The target is an L,D-TPase catalytic domain-containing protein from Cutibacterium.

Target sequence, whose residues carry no prefix: MKGAKVACASKADRKLRYMENGKVIAEFDARFGAPGTQTRNGVFKVYMKHQNHYSTIYHVTMPYAMFFDGGEAIHYSADFARYGWAHGSGGCINVRDMNAARWLWNKIPVGTKVVVY

Starting antibody Fv, with heavy (H:) and light (L:) chains each numbered sequentially: VH: QVQLVESGGGVVRPGRSLRLSCAASGFNFSIYTMNWVRQAPGKGLEWVAYITPLGNGQYYRDSVKGRFTISRDDSKNTLYLQMNSLRTEDTAVYYCARLLWDGFSGGDDDNLFAVWGLGTTVTVSS VL: DIVMTQSPLSLSVTPGEPASISCRSSQSLLVLYGANLLDWYLQKPGHSPQLLIYLASNRASGVPDRFSGSGSGTEYTLKISRVEAEDVGVYYCMQFLQRLYTFGQGTKLEIK

Every structure and binding outcome here comes from prediction, not measurement.

## Trial 1

With H:Y59W + L:Y33H, predicted affinity falls sharply, and the starting design remains the incumbent. In that design, H:Tyr59 in CDR-H2 lies against the target's Arg40, while L:Tyr33 in CDR-L1 meets Tyr58, Val60 and Asp79. The variant cannot be placed reliably on the target. Tryptophan may be too bulky, or histidine too small and polar, but the two effects cannot be separated.

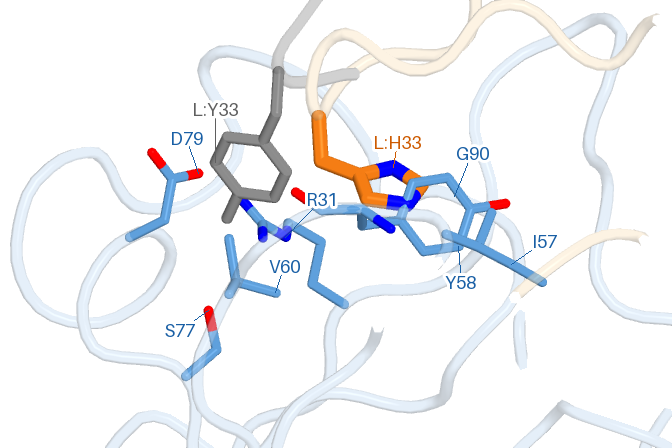
L:Y33H is overlaid on the earlier pose, with the old side chain gray, the new one orange and target residues, including Tyr58, Val60 and Asp79, blue. The close-ups each come from a single predicted structure, whose polar contacts are dashed; only those that persist from model to model count as bonds in the text.

## Trial 2

H:P53A + L:L97T is strongly disfavored by the calculation. The incumbent rests H:Pro53 on Tyr47 and L:Leu97 on Gly36, whereas the variant has no dependable binding geometry. Both replacements remove nonpolar surface, and losing proline may also loosen CDR-H2, so either could be responsible.

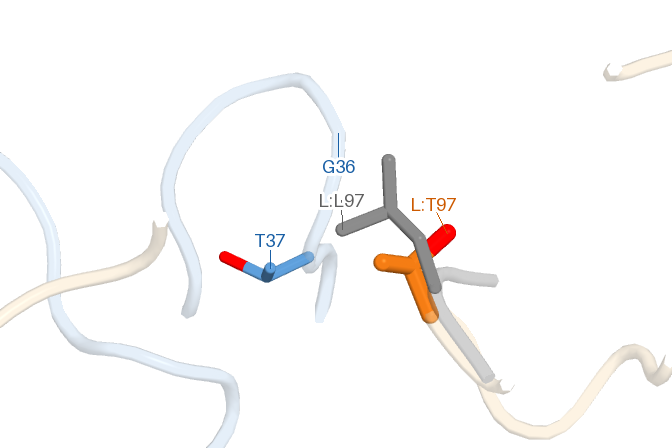
L:L97T is shown with target residues Gly36 and Thr37.

## Trial 3

L:L32R + L:R99A brings a large fall in predicted affinity. Beforehand, L:Leu32 contacts His87 and Ser89, and L:Arg99 contacts Arg40 and Glu72. Alanine would relieve the repulsion between the two arginines, but it also gives up a possible attraction to Glu72, while the other replacement introduces a long, charged side chain. Without a trustworthy model of the new complex, the cause remains open.

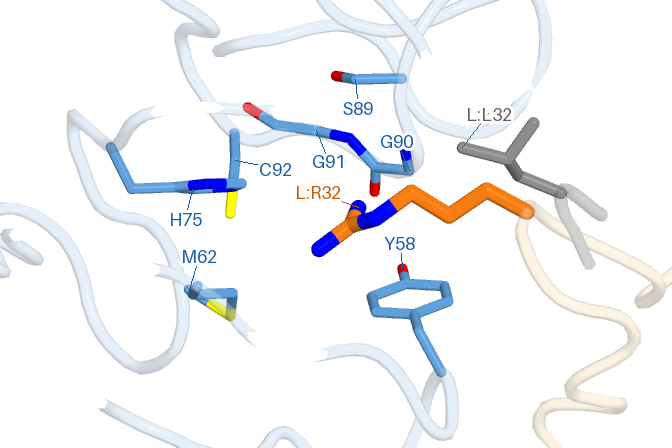
L:L32R is overlaid on the earlier pose near target residues Tyr58, His75 and Ser89.

## Trial 4

For H:S105F, predicted affinity falls far below that of the incumbent. H:Ser105 in CDR-H3 only grazes His53, and the phenylalanine variant finds no convincing placement. Losing so slight a contact hardly explains the result; the ring may be difficult to accommodate in this sequence background.

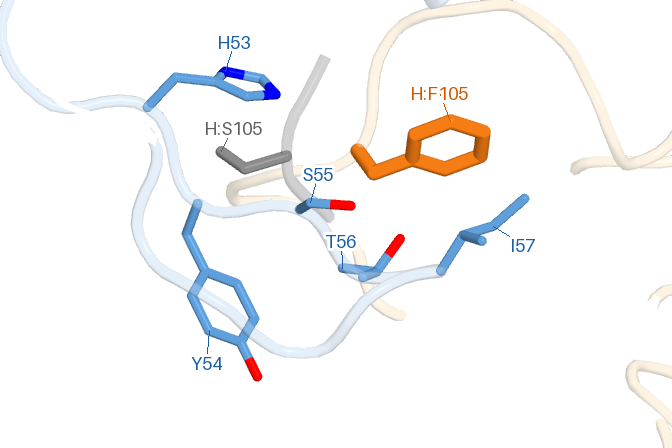
H:S105F appears beside the target segment from His53 to Ile57.

## Trial 5

With H:L54M, predicted affinity rises, and the variant becomes the incumbent. H:Met54 lies against Lys45 and Tyr47, just as leucine does. Its flexible, unbranched side chain plausibly fits better along the lysine's hydrocarbon stem and the tyrosine ring. Adjustments elsewhere may also contribute: H:Leu112 now meets Thr56, L:Leu32 reaches Tyr58, and L:Tyr33 forms a hydrogen bond to Asp79.

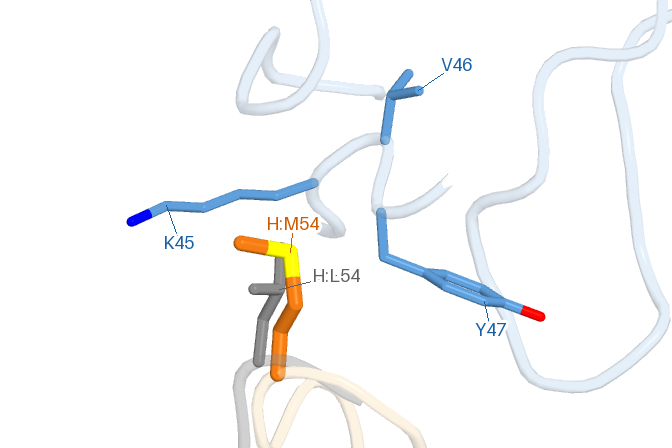
H:L54M is shown with target residues Lys45, Val46 and Tyr47.

## Trial 6

H:F104I leaves predicted affinity essentially unchanged, so phenylalanine is retained. H:Phe104 sits on the hydrophobic pair Met48 and Phe67, whereas isoleucine makes no persistent contact with the target. The contacts do not explain why this loss costs so little, although the result suggests that the ring is dispensable in this incumbent.

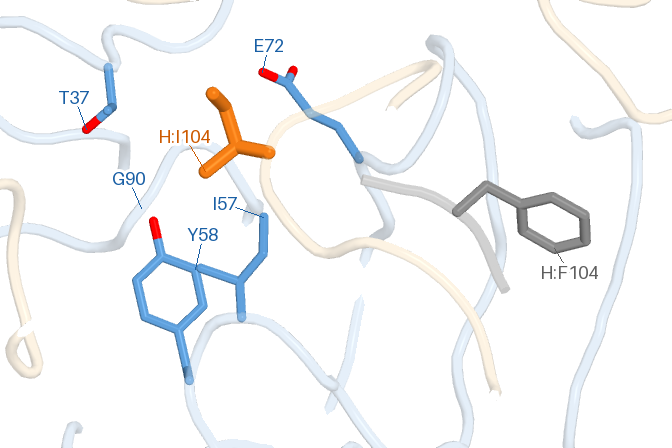
H:F104I is shown near target residues Ile57, Tyr58 and Glu72, with the old binder overlaid on the new pose.

## Trial 7

H:Y59F + H:S105Y is disfavored by the calculation. H:Phe59 preserves the packing against Arg40, and H:Tyr105 brushes His53, Phe67 and Gly71 where serine only skims Thr56. H:Thr52 gains contact with Gly70, but the hydrogen bond from H:Tyr50 to Arg40 disappears, as does the contact of H:Leu112 with Thr56. The loosely seated tyrosine may not repay these losses, though neither replacement is tested alone.

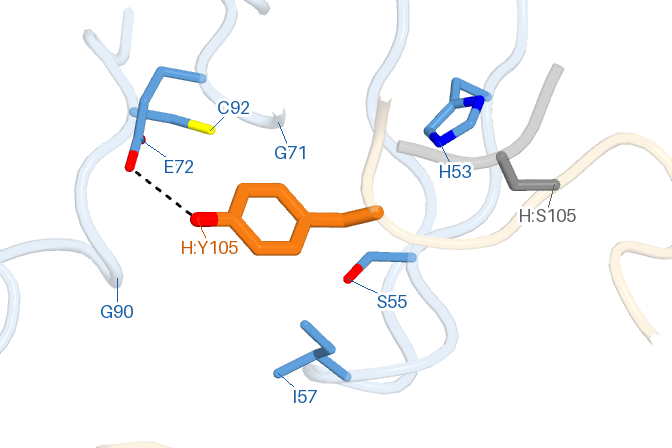
H:S105Y is shown near target residues His53, Ser55 and Gly71, with the old binder overlaid on the new pose.

## Trial 8

Under H:T52Y + H:N56Q, predicted affinity falls steeply. In the incumbent, H:Thr52 lightly touches Arg40, Asp69 and Gly70, while H:Asn56 rests on Phe44 and hydrogen-bonds to the backbone of Lys45 and Phe68. No reliable complex emerges for the variant. Backbone partners have little freedom to move, so glutamine's extra methylene could misplace the amide; tyrosine could equally crowd the space around H:52.

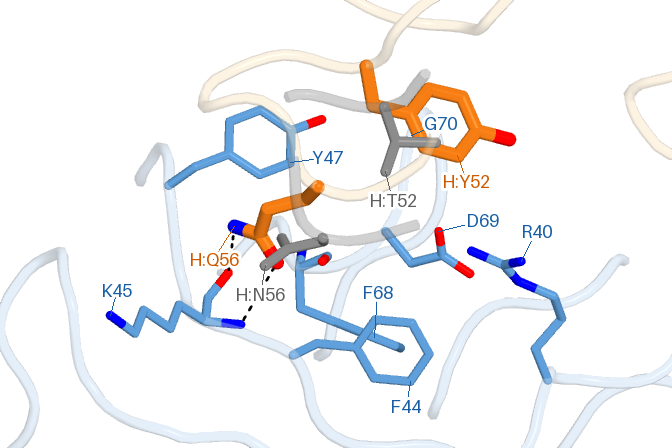
H:T52Y + H:N56Q is shown among target residues Arg40, Phe44, Lys45, Phe68 and Asp69.

## Trial 9

H:G57S + H:S105F is favored by the calculation, and both replacements join H:L54M in the incumbent. H:Gly57 has no stable partner, but serine supplies a hydroxyl that hydrogen-bonds to Asp69. H:Phe105 exchanges serine's glancing contact with Thr56 for packing on Met48 and Phe67, a nonpolar surface well suited to an aromatic ring.

Elsewhere, H:Thr52 also bonds to Asp69, H:Met54 reaches Val46 and H:Asp102 meets Gly70. In return, H:Phe104 leaves Met48, L:Val31 leaves Thr37 and L:Tyr33 loses its bond to Asp79. Because H:S105F alone is strongly disfavored in trial 4, its effect appears to depend on context. H:Ser57, H:Met54 or both may establish a pose that accommodates the ring.

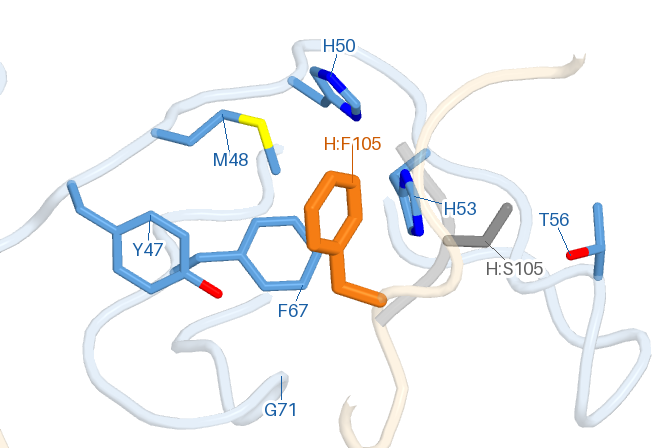
H:S105F is shown with target residues Tyr47, Met48, His50 and Phe67.

## Trial 10

H:L99G + L:V31A produces a pronounced fall in predicted affinity. L:Val31 lies against Tyr58 in the incumbent, H:Leu99 has no lasting target contact, and the variant's placement is uncertain. Alanine may cover Tyr58 less well, or glycine may remove internal support at the base of CDR-H3, since a residue can shape a binding loop without touching the target.

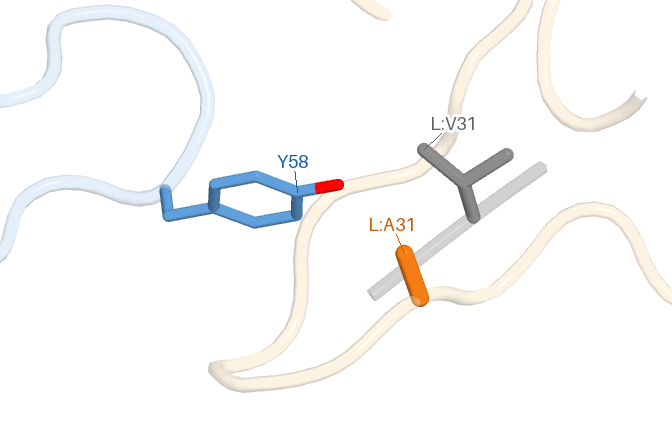
L:V31A appears beside target residue Tyr58.

## Trial 11

After L:Q98N, predicted affinity holds about level, and the incumbent stands. L:Gln98 in CDR-L3 has no consistent partner at this stage, and the shorter asparagine only skirts Gly36, Thr37 and Arg40. Exchanging one amide for another probably matters little at such a loosely engaged position.

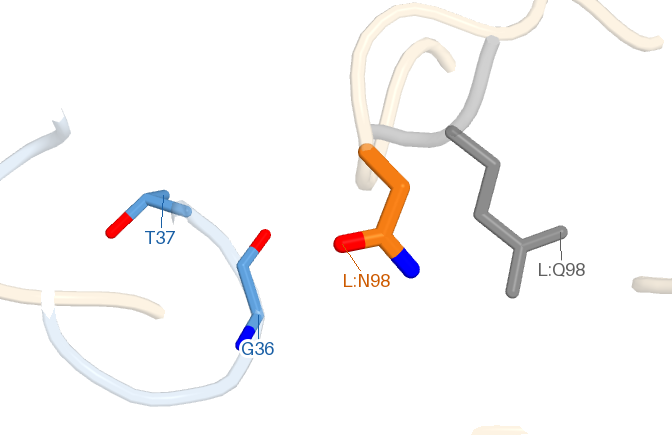
L:Q98N is shown near target residues Gly36 and Thr37, with the old binder overlaid on the new pose.

## Trial 12

L:L32V is neither favored nor disfavored by the calculation and is not carried forward. Leucine makes marginal contact with Tyr58 and Gly90, and valine is similarly tentative along Ala34, Tyr58 and Gly88 to Gly90. L:Val31 regains Thr37 while H:Met54 loses Val46, changes that may offset each other.

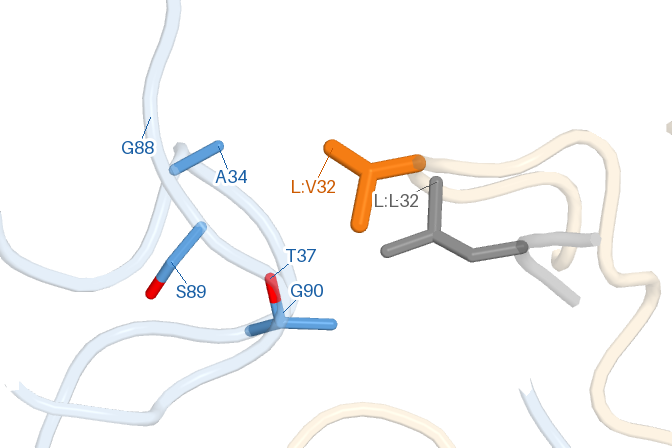
L:L32V is shown near target residues Ala34, Ser89 and Gly90, with the old binder overlaid on the new pose.

## Trial 13

H:N56Y is heavily disfavored by the calculation. It removes the amide that bonds to the backbone of Lys45 and Phe68 beside Phe44, and the variant adopts no credible pose. A large phenolic ring is unlikely to reproduce that compact polar geometry. Unlike trial 8, this single replacement isolates the sensitivity of H:56.

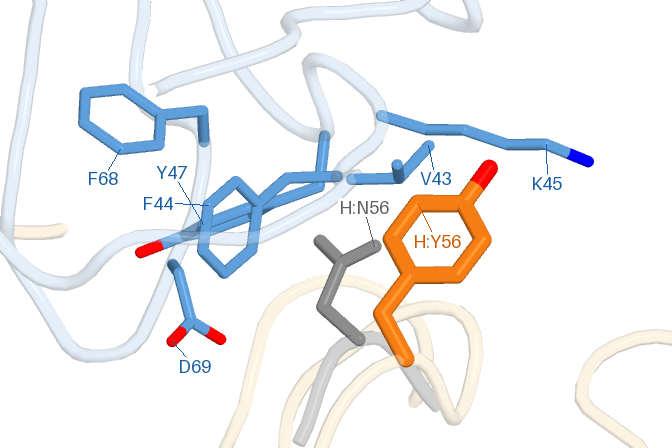
H:N56Y is overlaid on the earlier pose near target residues Phe44, Lys45 and Phe68.

## Trial 14

With L:L32V + L:Q98N, predicted affinity stays about the same, and the incumbent is kept. Both positions, previously marginal, now engage: L:Val32 meets Ser89, and L:Asn98 lies against Gly36 with a hydrogen bond between their backbones. Packing also appears between H:Thr52 and Asp69, L:Val31 and Thr37, and L:Leu97 and Gly36, while H:Met54 loses Val46. The contacts do not explain the flat result, and show that added contacts need not improve a design.

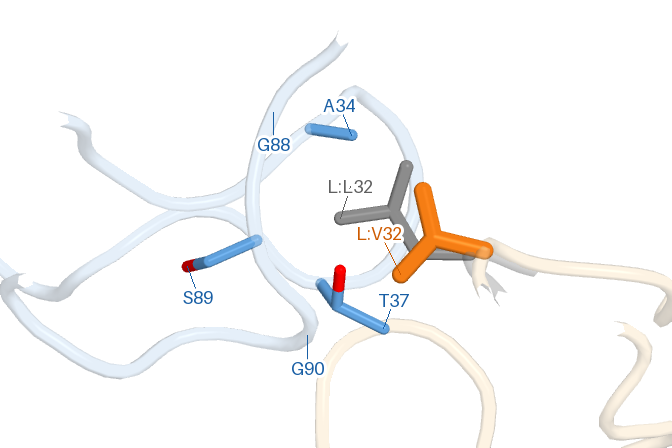
L:L32V is shown near target residues Thr37, Gly88 and Ser89, with the old binder overlaid on the new pose.

## What the predictions favor

The best design is the incumbent from trial 9, carrying H:L54M + H:G57S + H:S105F. Its predicted affinity is far above that of the starting design, and its interface is modelled with moderate confidence.

Final sequence: VH: QVQLVESGGGVVRPGRSLRLSCAASGFNFSIYTMNWVRQAPGKGLEWVAYITPMGNSQYYRDSVKGRFTISRDDSKNTLYLQMNSLRTEDTAVYYCARLLWDGFFGGDDDNLFAVWGLGTTVTVSS VL: DIVMTQSPLSLSVTPGEPASISCRSSQSLLVLYGANLLDWYLQKPGHSPQLLIYLASNRASGVPDRFSGSGSGTEYTLKISRVEAEDVGVYYCMQFLQRLYTFGQGTKLEIK

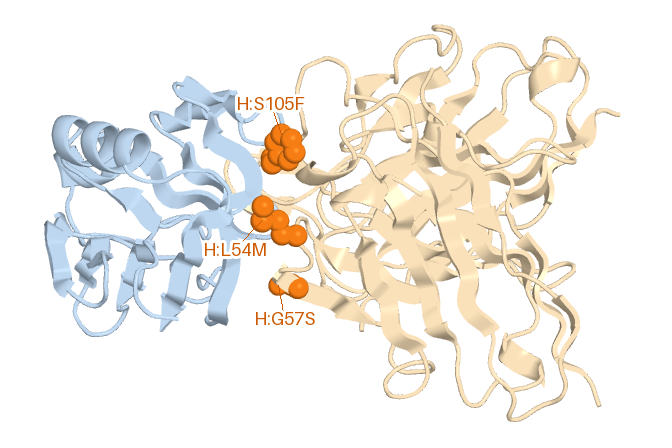
The final complex is shown with the target pale blue, the binder pale orange and the side chains that differ from the start as orange spheres.

The predictions favor a CDR-H2 that combines nonpolar packing with short polar side chains. Flexible H:Met54 covers Lys45 to Tyr47 and is the only replacement favored on its own. Beside it, H:Pro53 rests on Tyr47, H:Asn56 bonds to the target backbone, and the small hydroxyl residues H:Thr52 and H:Ser57 engage Asp69. H:Tyr59 both packs against Arg40 and hydrogen-bonds to it.

In CDR-H3, the favored design places H:Phe105 on Met48 and Phe67, an arrangement seen only alongside H:Met54 and H:Ser57. H:Phe104 then lies against Tyr58, Met62, Gly90 and Cys92 and bonds through its backbone to Ser55 and Gly71, although the need for its ring there is untested. Further hydrophobic and aromatic residues complete the interface, with H:Trp101, L:Ala35 and L:Leu55 on Ile57, and L:Val31 and L:Tyr33 on Tyr58.

Conservative replacements at L:32 and L:98 are tolerated without predicted gain. The calculations argue against a bulky residue at H:56 and against a ring at H:105 without the accompanying CDR-H2 changes. More tentatively, because the evidence comes from paired replacements, they discourage enlarging H:Thr52, altering H:Tyr59 or L:Tyr33, placing arginine at L:32, and trimming H:Pro53, H:Leu99, L:Val31, L:Leu97 or L:Arg99.